# Fitting a nanobody to an acidic, aromatic surface

This site posed a problem of mixed chemistry. Its loops were crowded with carboxylates, which are costly to take out of water, while aromatic and aliphatic side chains lay among and beside them. A binder had to cover the greasy parts without leaving the charges unsatisfied. The target was a DUF2283 domain-containing protein from an Alphaproteobacteria bacterium, possibly one domain of it, and the binder was a 123-residue nanobody. Every structure and every effect on binding described here was predicted by computation, not measured.

Target: MRDMTEELEELEEFDYDEDGEISVLFYILGDIPIKVTCEDSFPFRAERGDTASRSLVLDNSMIRLINNADDVRKVSEAVFRDYCLSKGIKPS

Starting nanobody: QVQLQESGGGLVQAGGSLRLSCAASGRTSRLAAVGWFRQAPGKEREFVTAISLRRGRTNYADSVKGRFTISRDNAKNTAYLQMNSLKPEDTAVYYCAGMEYSGHSVNFNWDYWGQGTQVTVSS

Here is the predicted structure of the unmutated complex.
Amino acid sequence: MRDMTEELEELEEFDYDEDGEISVLFYILGDIPIKVTCEDSFPFRAERGDTASRSLVLDNSMIRLINNADDVRKVSEAVFRDYCLSKGIKPS
Amino acid sequence: QVQLQESGGGLVQAGGSLRLSCAASGRTSRLAAVGWFRQAPGKEREFVTAISLRRGRTNYADSVKGRFTISRDNAKNTAYLQMNSLKPEDTAVYYCAGMEYSGHSVNFNWDYWGQGTQVTVSS
């Protein structure tokens, strides 16, 4: 269910000739840090922390996993970066 | 309100191709993205692919990467799913879905759904 803020924003109309708005969100699902990139609220790219490669790796299945998970936390970029570093993962 | 209507489904031999269309009508200027889902008998509906309408950012399920291509034509309010190298496991009802722009908050909800079109891939 969408909140009232989302309903108010549904009244805005897009100009499809303009570039979409890019945004980035950060989550922690269990022990996995996840970075999601969106265009106009649509999540189109996700990267998860991978301790073996010590980096973020592309994994778009995280988008659907976050949507259904009970133990996901939305966090700030700063919290995400600190968490990645604490696990030996480069956050960028 | 946005209405979505799928077309292009049918019976095809393994290795063949089909192109699905999703025509949007109503207040379509609020859509941020269009996507395709599918549901095989006895299974849960699963994500196939989606595209953002302004810049065309795409996301594909691993099971269809390299075989399926999503595109859109904003002038026609229509999204397309080109399905190549079809396999019997692609057999399903395919649903078009639409996502409205939600402003400063991101949610992963799909707001509008079509009735579905049957795709059957015979071996």

Numbering runs sequentially along each chain, not by an antibody scheme. In the starting model, CDR1 followed the target's E13–Y16 loop, CDR2 faced the acids D19, E39 and D40, and CDR3 reached across F42 and P43 toward L25 and Y27. Each variant was compared with its parent, the best design up to that point.

## N59K

The binder's N59, in CDR2, lay against the target's helical N60 and hydrogen-bonded to it. Lysine here was predicted to be strongly deleterious. The variant had no reliable bound model, so there were no new contacts to interpret. One possibility is that a long cation was poorly suited to a spot near the target's R64.

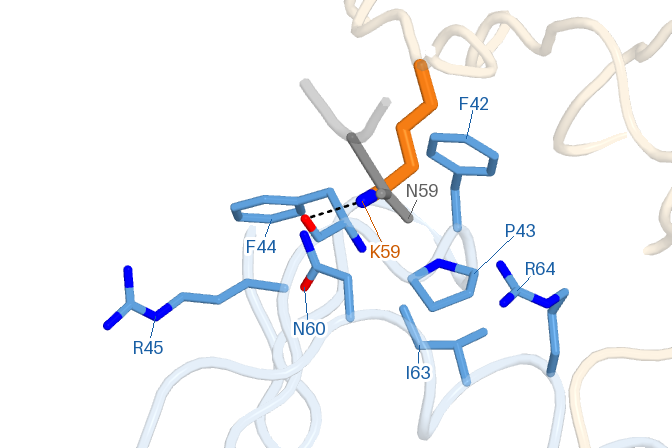
N59K near target N60, I63 and R64, with the old side chain in gray, the new one in orange and target residues in blue. Here and below, any dashes link polar atoms that lie close in one sampled model; the text goes by what most predictions agree on, which may be fewer bonds.

## G103Y

G103 in CDR3 made a backbone hydrogen bond to the target's S41. Replacing it with tyrosine was predicted to be neutral. The ring reached target E9 and the bond to S41 disappeared. Meanwhile, the binder's F108 gained contacts with target V36 and N67, and its Y101 exchanged a bond to E21 for contact with S41. Gains and losses apparently cancelled.

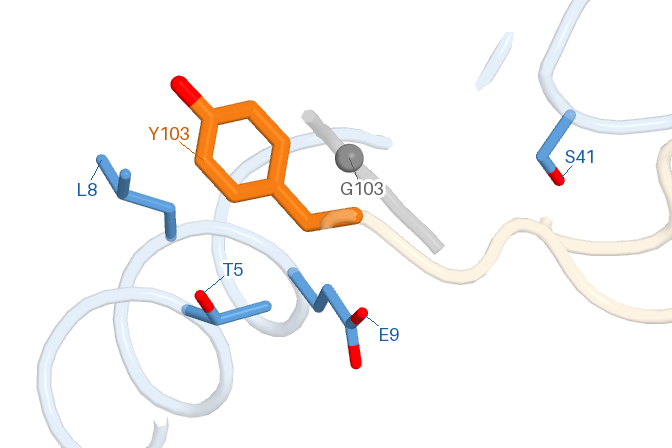
G103Y with target L8, E9 and S41.

## F108Y

Farther along CDR3, F108 nestled against target Y27, P43 and N67. Adding a hydroxyl was predicted to impair binding severely. The tyrosine left Y27 for I63 and the whole nanobody shifted, costing CDR1 its contact with E13 and the backbone bonds from T28 and L31 to target Y16. The largely nonpolar patch probably offered the hydroxyl neither room nor a good partner.

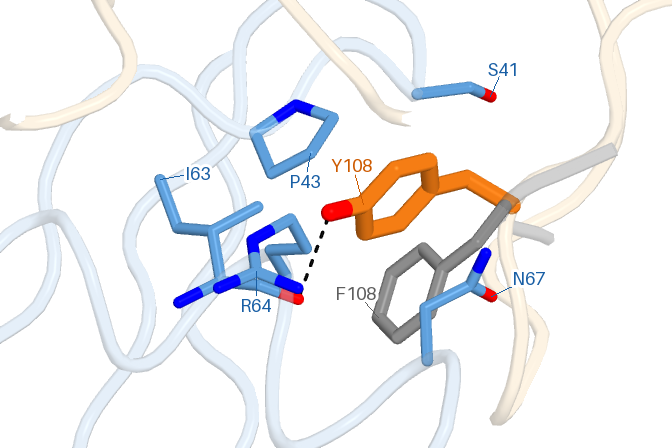
F108Y with target P43, I63 and N67, the old binder superposed on the new pose.

## R54S

R54 in CDR2 stretched along target F14, Y16, D19 and G20 and formed a salt bridge with D40. Serine was predicted to be highly deleterious. It hydrogen-bonded to E39 and D40 but lost the aromatic contacts, and the binder moved, loosening CDR1 from E13 and Y16 even as CDR3 gained contacts. Arginine seemed to do double duty, covering the rings with its long side chain while balancing an acid with its charge.

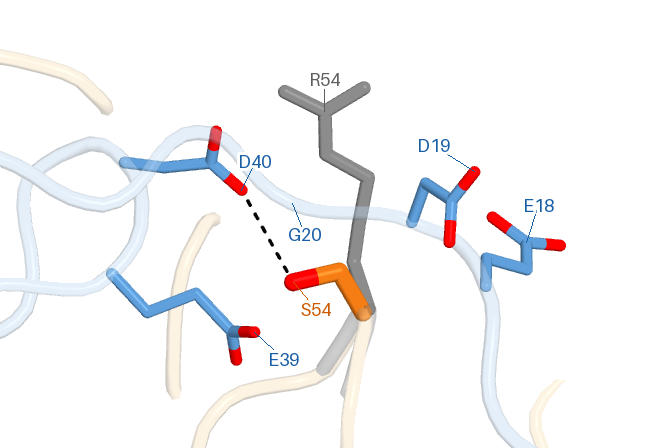
R54S with target D19, G20, E39 and D40, the old binder superposed on the new pose.

## V106P

The CDR3 residue V106 touched L25 on a target strand. Proline was predicted to improve binding, and this variant became the parent. P106 kept L25 and added S41. The binder's Y101 also reached S41, F108 reached C38, and S29 gained a backbone bond to Y16, although G103 lost its bond to S41. Proline restricts the backbone while remaining nonpolar, so it may have held CDR3 in a shape that suited this surface.

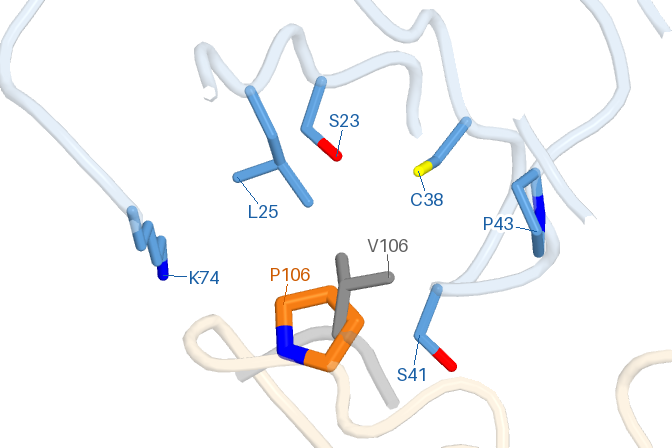
V106P with target L25, C38 and S41.

## M99H

Near the base of CDR3, M99 rested on target F42 and P43. The histidine variant was predicted to impair binding. H99 kept F42 and hydrogen-bonded to the S41 backbone, but let go of P43. The binder's F108 also slipped from L25 and C38 toward I63. A flexible, nonpolar methionine probably filled this space better than a rigid, polar ring, and new hydrogen bonding did not make up the difference.

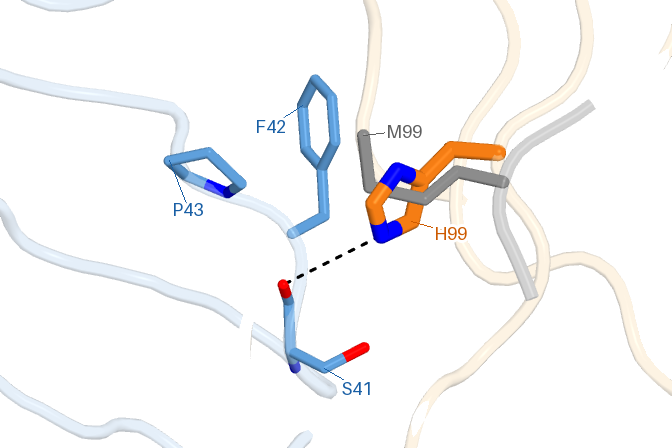
M99H with target S41, F42 and P43.

## S52T

S52 in CDR2 sat against target E39 and F42, hydrogen-bonding to the glutamate. Threonine adds only a methyl group, yet it was predicted to be strongly deleterious. T52 kept the same contacts, and CDR3 even gained backbone bonds to S41. In CDR1, however, S29 lost target E13 and Y16, and A32 lost D40. The branch may have crowded a tight spot, though the local contacts did not show this.

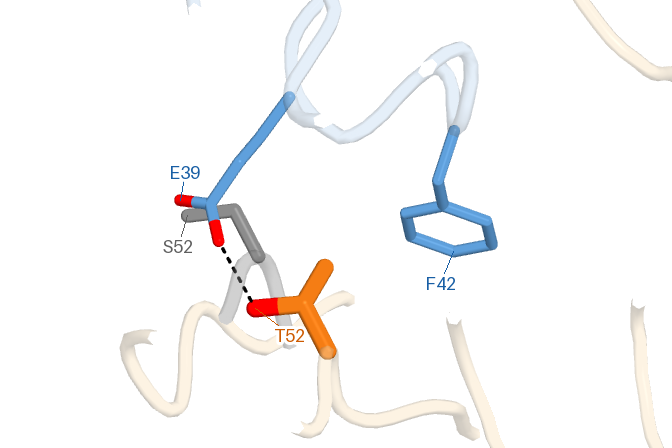
S52T with target E39 and F42.

## R55G

R55 in CDR2 formed a salt bridge with target D19 and lay along E39, to which its backbone also hydrogen-bonded. Removing the side chain was predicted to be beneficial, and V106P+R55G became the parent. G55 retained only the backbone bond, so the contacts did not explain the gain. Glycine may have eased the CDR2 turn, and an exposed salt bridge can be worth little once the costs of shedding water and ordering an arginine are paid.

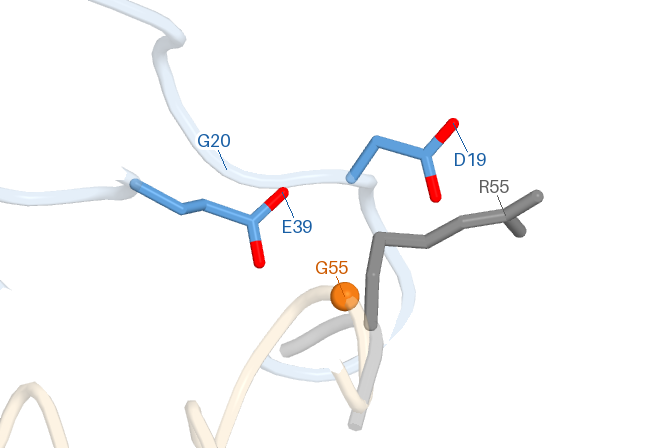
R55G with target D19, G20 and E39.

## T28V

In CDR1, T28 hydrogen-bonded through its backbone to target Y16. Valine, similar in shape but without the hydroxyl, was predicted to be deleterious. V28 moved onto target E12, E13 and F14, with a backbone bond to E12. Its neighbor S29 lost contact with E13 and its bonds to F14 and Y16. Threonine therefore seemed to help keep CDR1 aligned with the target loop.

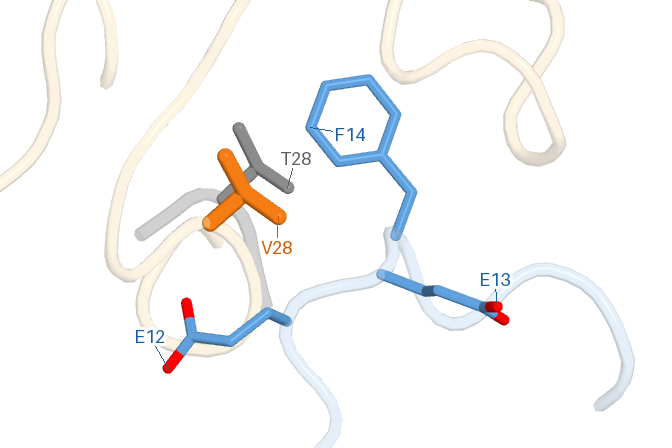
T28V with target E12, E13 and F14.

## S52T with G55 in place

The same threonine substitution was made in the newer parent, where S52 still touched target F42 and bonded to E39. Again it was predicted to impair binding, though less severely. T52 preserved the serine's contacts, while the binder's M99 lost P43 and F108 gained N67. Since the losses fell in different places in the two backgrounds, crowding by the methyl group remained a plausible but unproven cause.

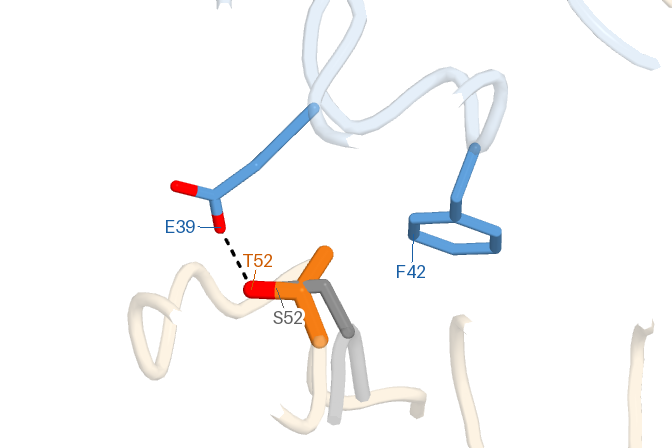
S52T in the G55 background, with target E39 and F42.

## R57H

R57 in CDR2 leaned on target F44 and E39 and formed a salt bridge with the latter. The prediction for histidine was neutral. H57 still touched F44 and replaced the salt bridge with a hydrogen bond. A planar side chain able to donate to E39 was apparently enough, even without a full charge.

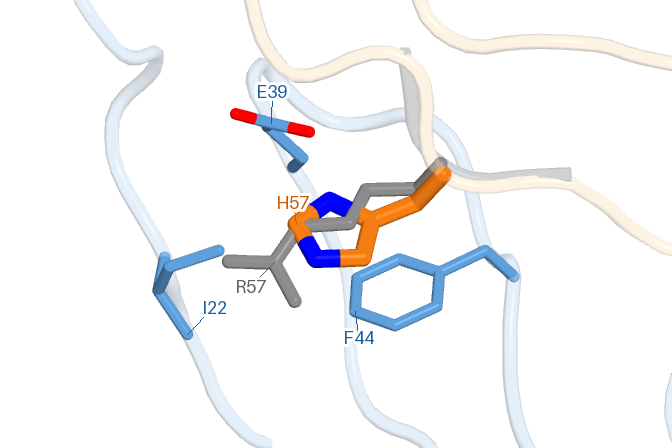
R57H with target I22, E39 and F44.

## L31V

L31 in CDR1 engaged target Y16 through a backbone hydrogen bond. Shortening it to valine left predicted binding essentially unchanged. The bond survived and the adjacent A32 gained contact with target F14, as might be expected if this position worked mainly through its backbone.

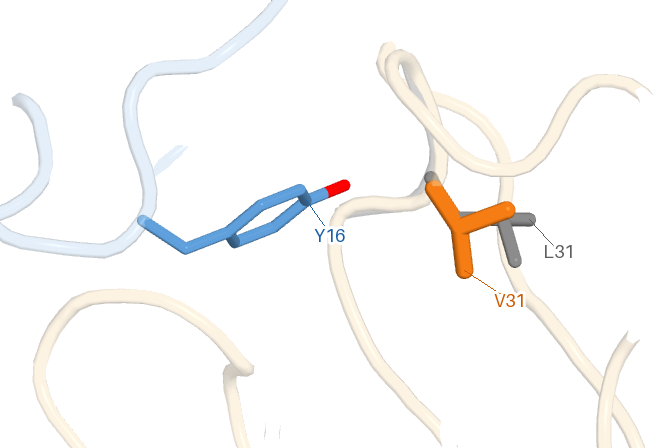
L31V with target Y16.

## R54N

In this parent, R54 covered target F14, Y16 and G20 and formed salt bridges with E18 and D40. Asparagine was predicted to impair binding greatly. N54 managed only a hydrogen bond to D40, and CDR1 lost T28's bond to Y16 and S29's hold on E13 and F14. As with serine, a short, neutral side chain could reach an acid but apparently could not brace the loop that CDR1 bound.

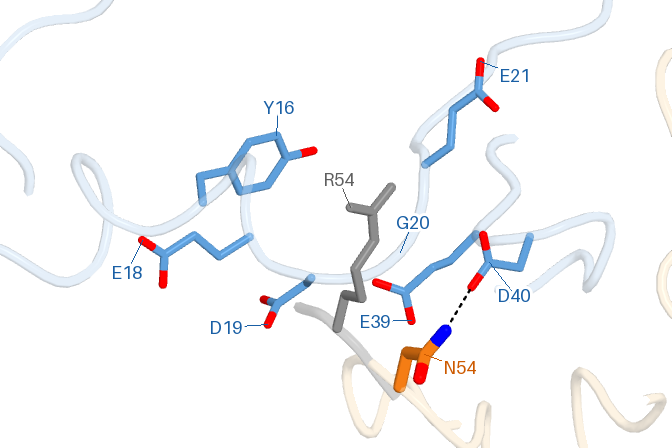
R54N with target Y16, E18, G20 and D40.

## R30N

R30 in CDR1 donated a hydrogen bond to the backbone of target E12. Asparagine was predicted to be neutral. N30 simply rested against E12, while the binder's R27 formed a salt bridge with that glutamate, perhaps compensating for the lost bond.

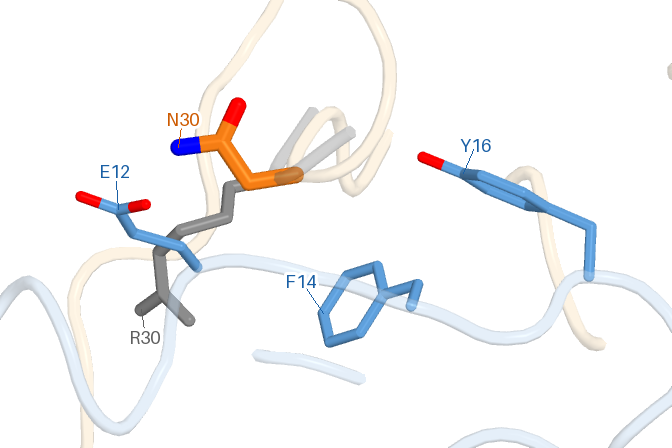
R30N with target E12, F14 and Y16.

## R27Y

R27, also in CDR1, had no persistent contact with the target in the parent. Tyrosine made no appreciable difference to predicted binding. It found no lasting partner either, and although F108 picked up target N67, position 27 seemed to lie outside the working interface.

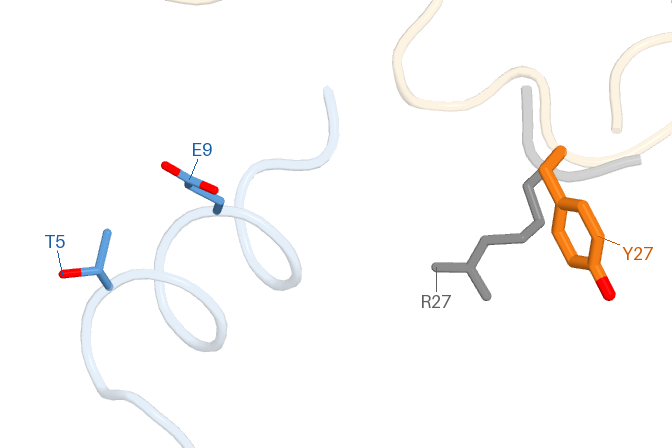
R27Y with target T5 and E9.

## S105F

S105 in CDR3 hydrogen-bonded to target K74. The change to phenylalanine was predicted to be neutral. The ring did not settle on the target, and framework residue F47 lost its contact with target R64. The bond to K74, probably exposed to water, appeared to contribute little.

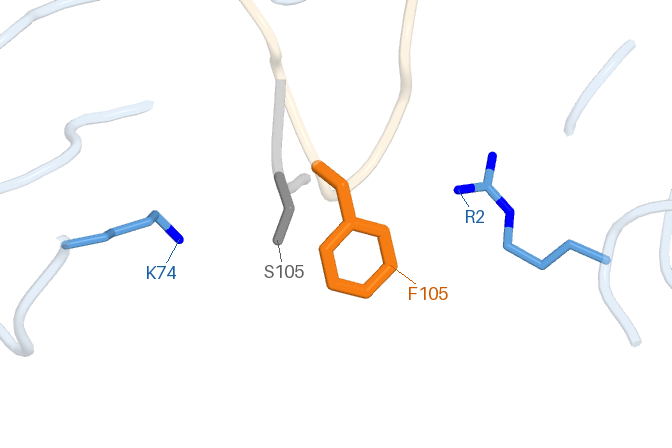
S105F with target R2 and K74.

## The resulting design

The best design overall was V106P+R55G. It was predicted to bind better than the starting nanobody, and its interface was modelled with confidence.

Final nanobody: QVQLQESGGGLVQAGGSLRLSCAASGRTSRLAAVGWFRQAPGKEREFVTAISLRGGRTNYADSVKGRFTISRDNAKNTAYLQMNSLKPEDTAVYYCAGMEYSGHSPNFNWDYWGQGTQVTVSS

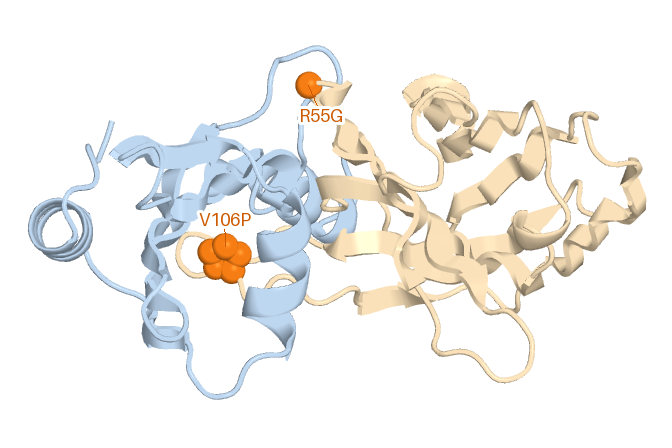
The final complex, with the target in pale blue, the binder in pale orange and the substituted positions, G55 and P106, as orange spheres.

## What this target wants

Against the acidic loops, the predictions favored a long, cationic side chain at binder position 54, where arginine covered target F14 and Y16 and paired with E18 and D40. They also favored threonine at 28, with the CDR1 backbone bonded along F14 and Y16, and a small, unbranched serine at 52 between E39 and F42. Positive charge was not needed everywhere: glycine was preferred at 55, and histidine served at 57.

On the hydrophobic side, the predictions favored nonpolar CDR3 residues: methionine at 99 over target F42 and P43, proline at 106 against L25, and phenylalanine at 108 among L25, Y27, V36, C38, P43 and I66. Positions 27, 30, 31, 103 and 105 each tolerated the one substitution tried, without predicted gain. The changes to avoid were short polar residues at 54, valine at 28, threonine at 52, lysine in place of asparagine at 59, and polar rings at 99 or 108.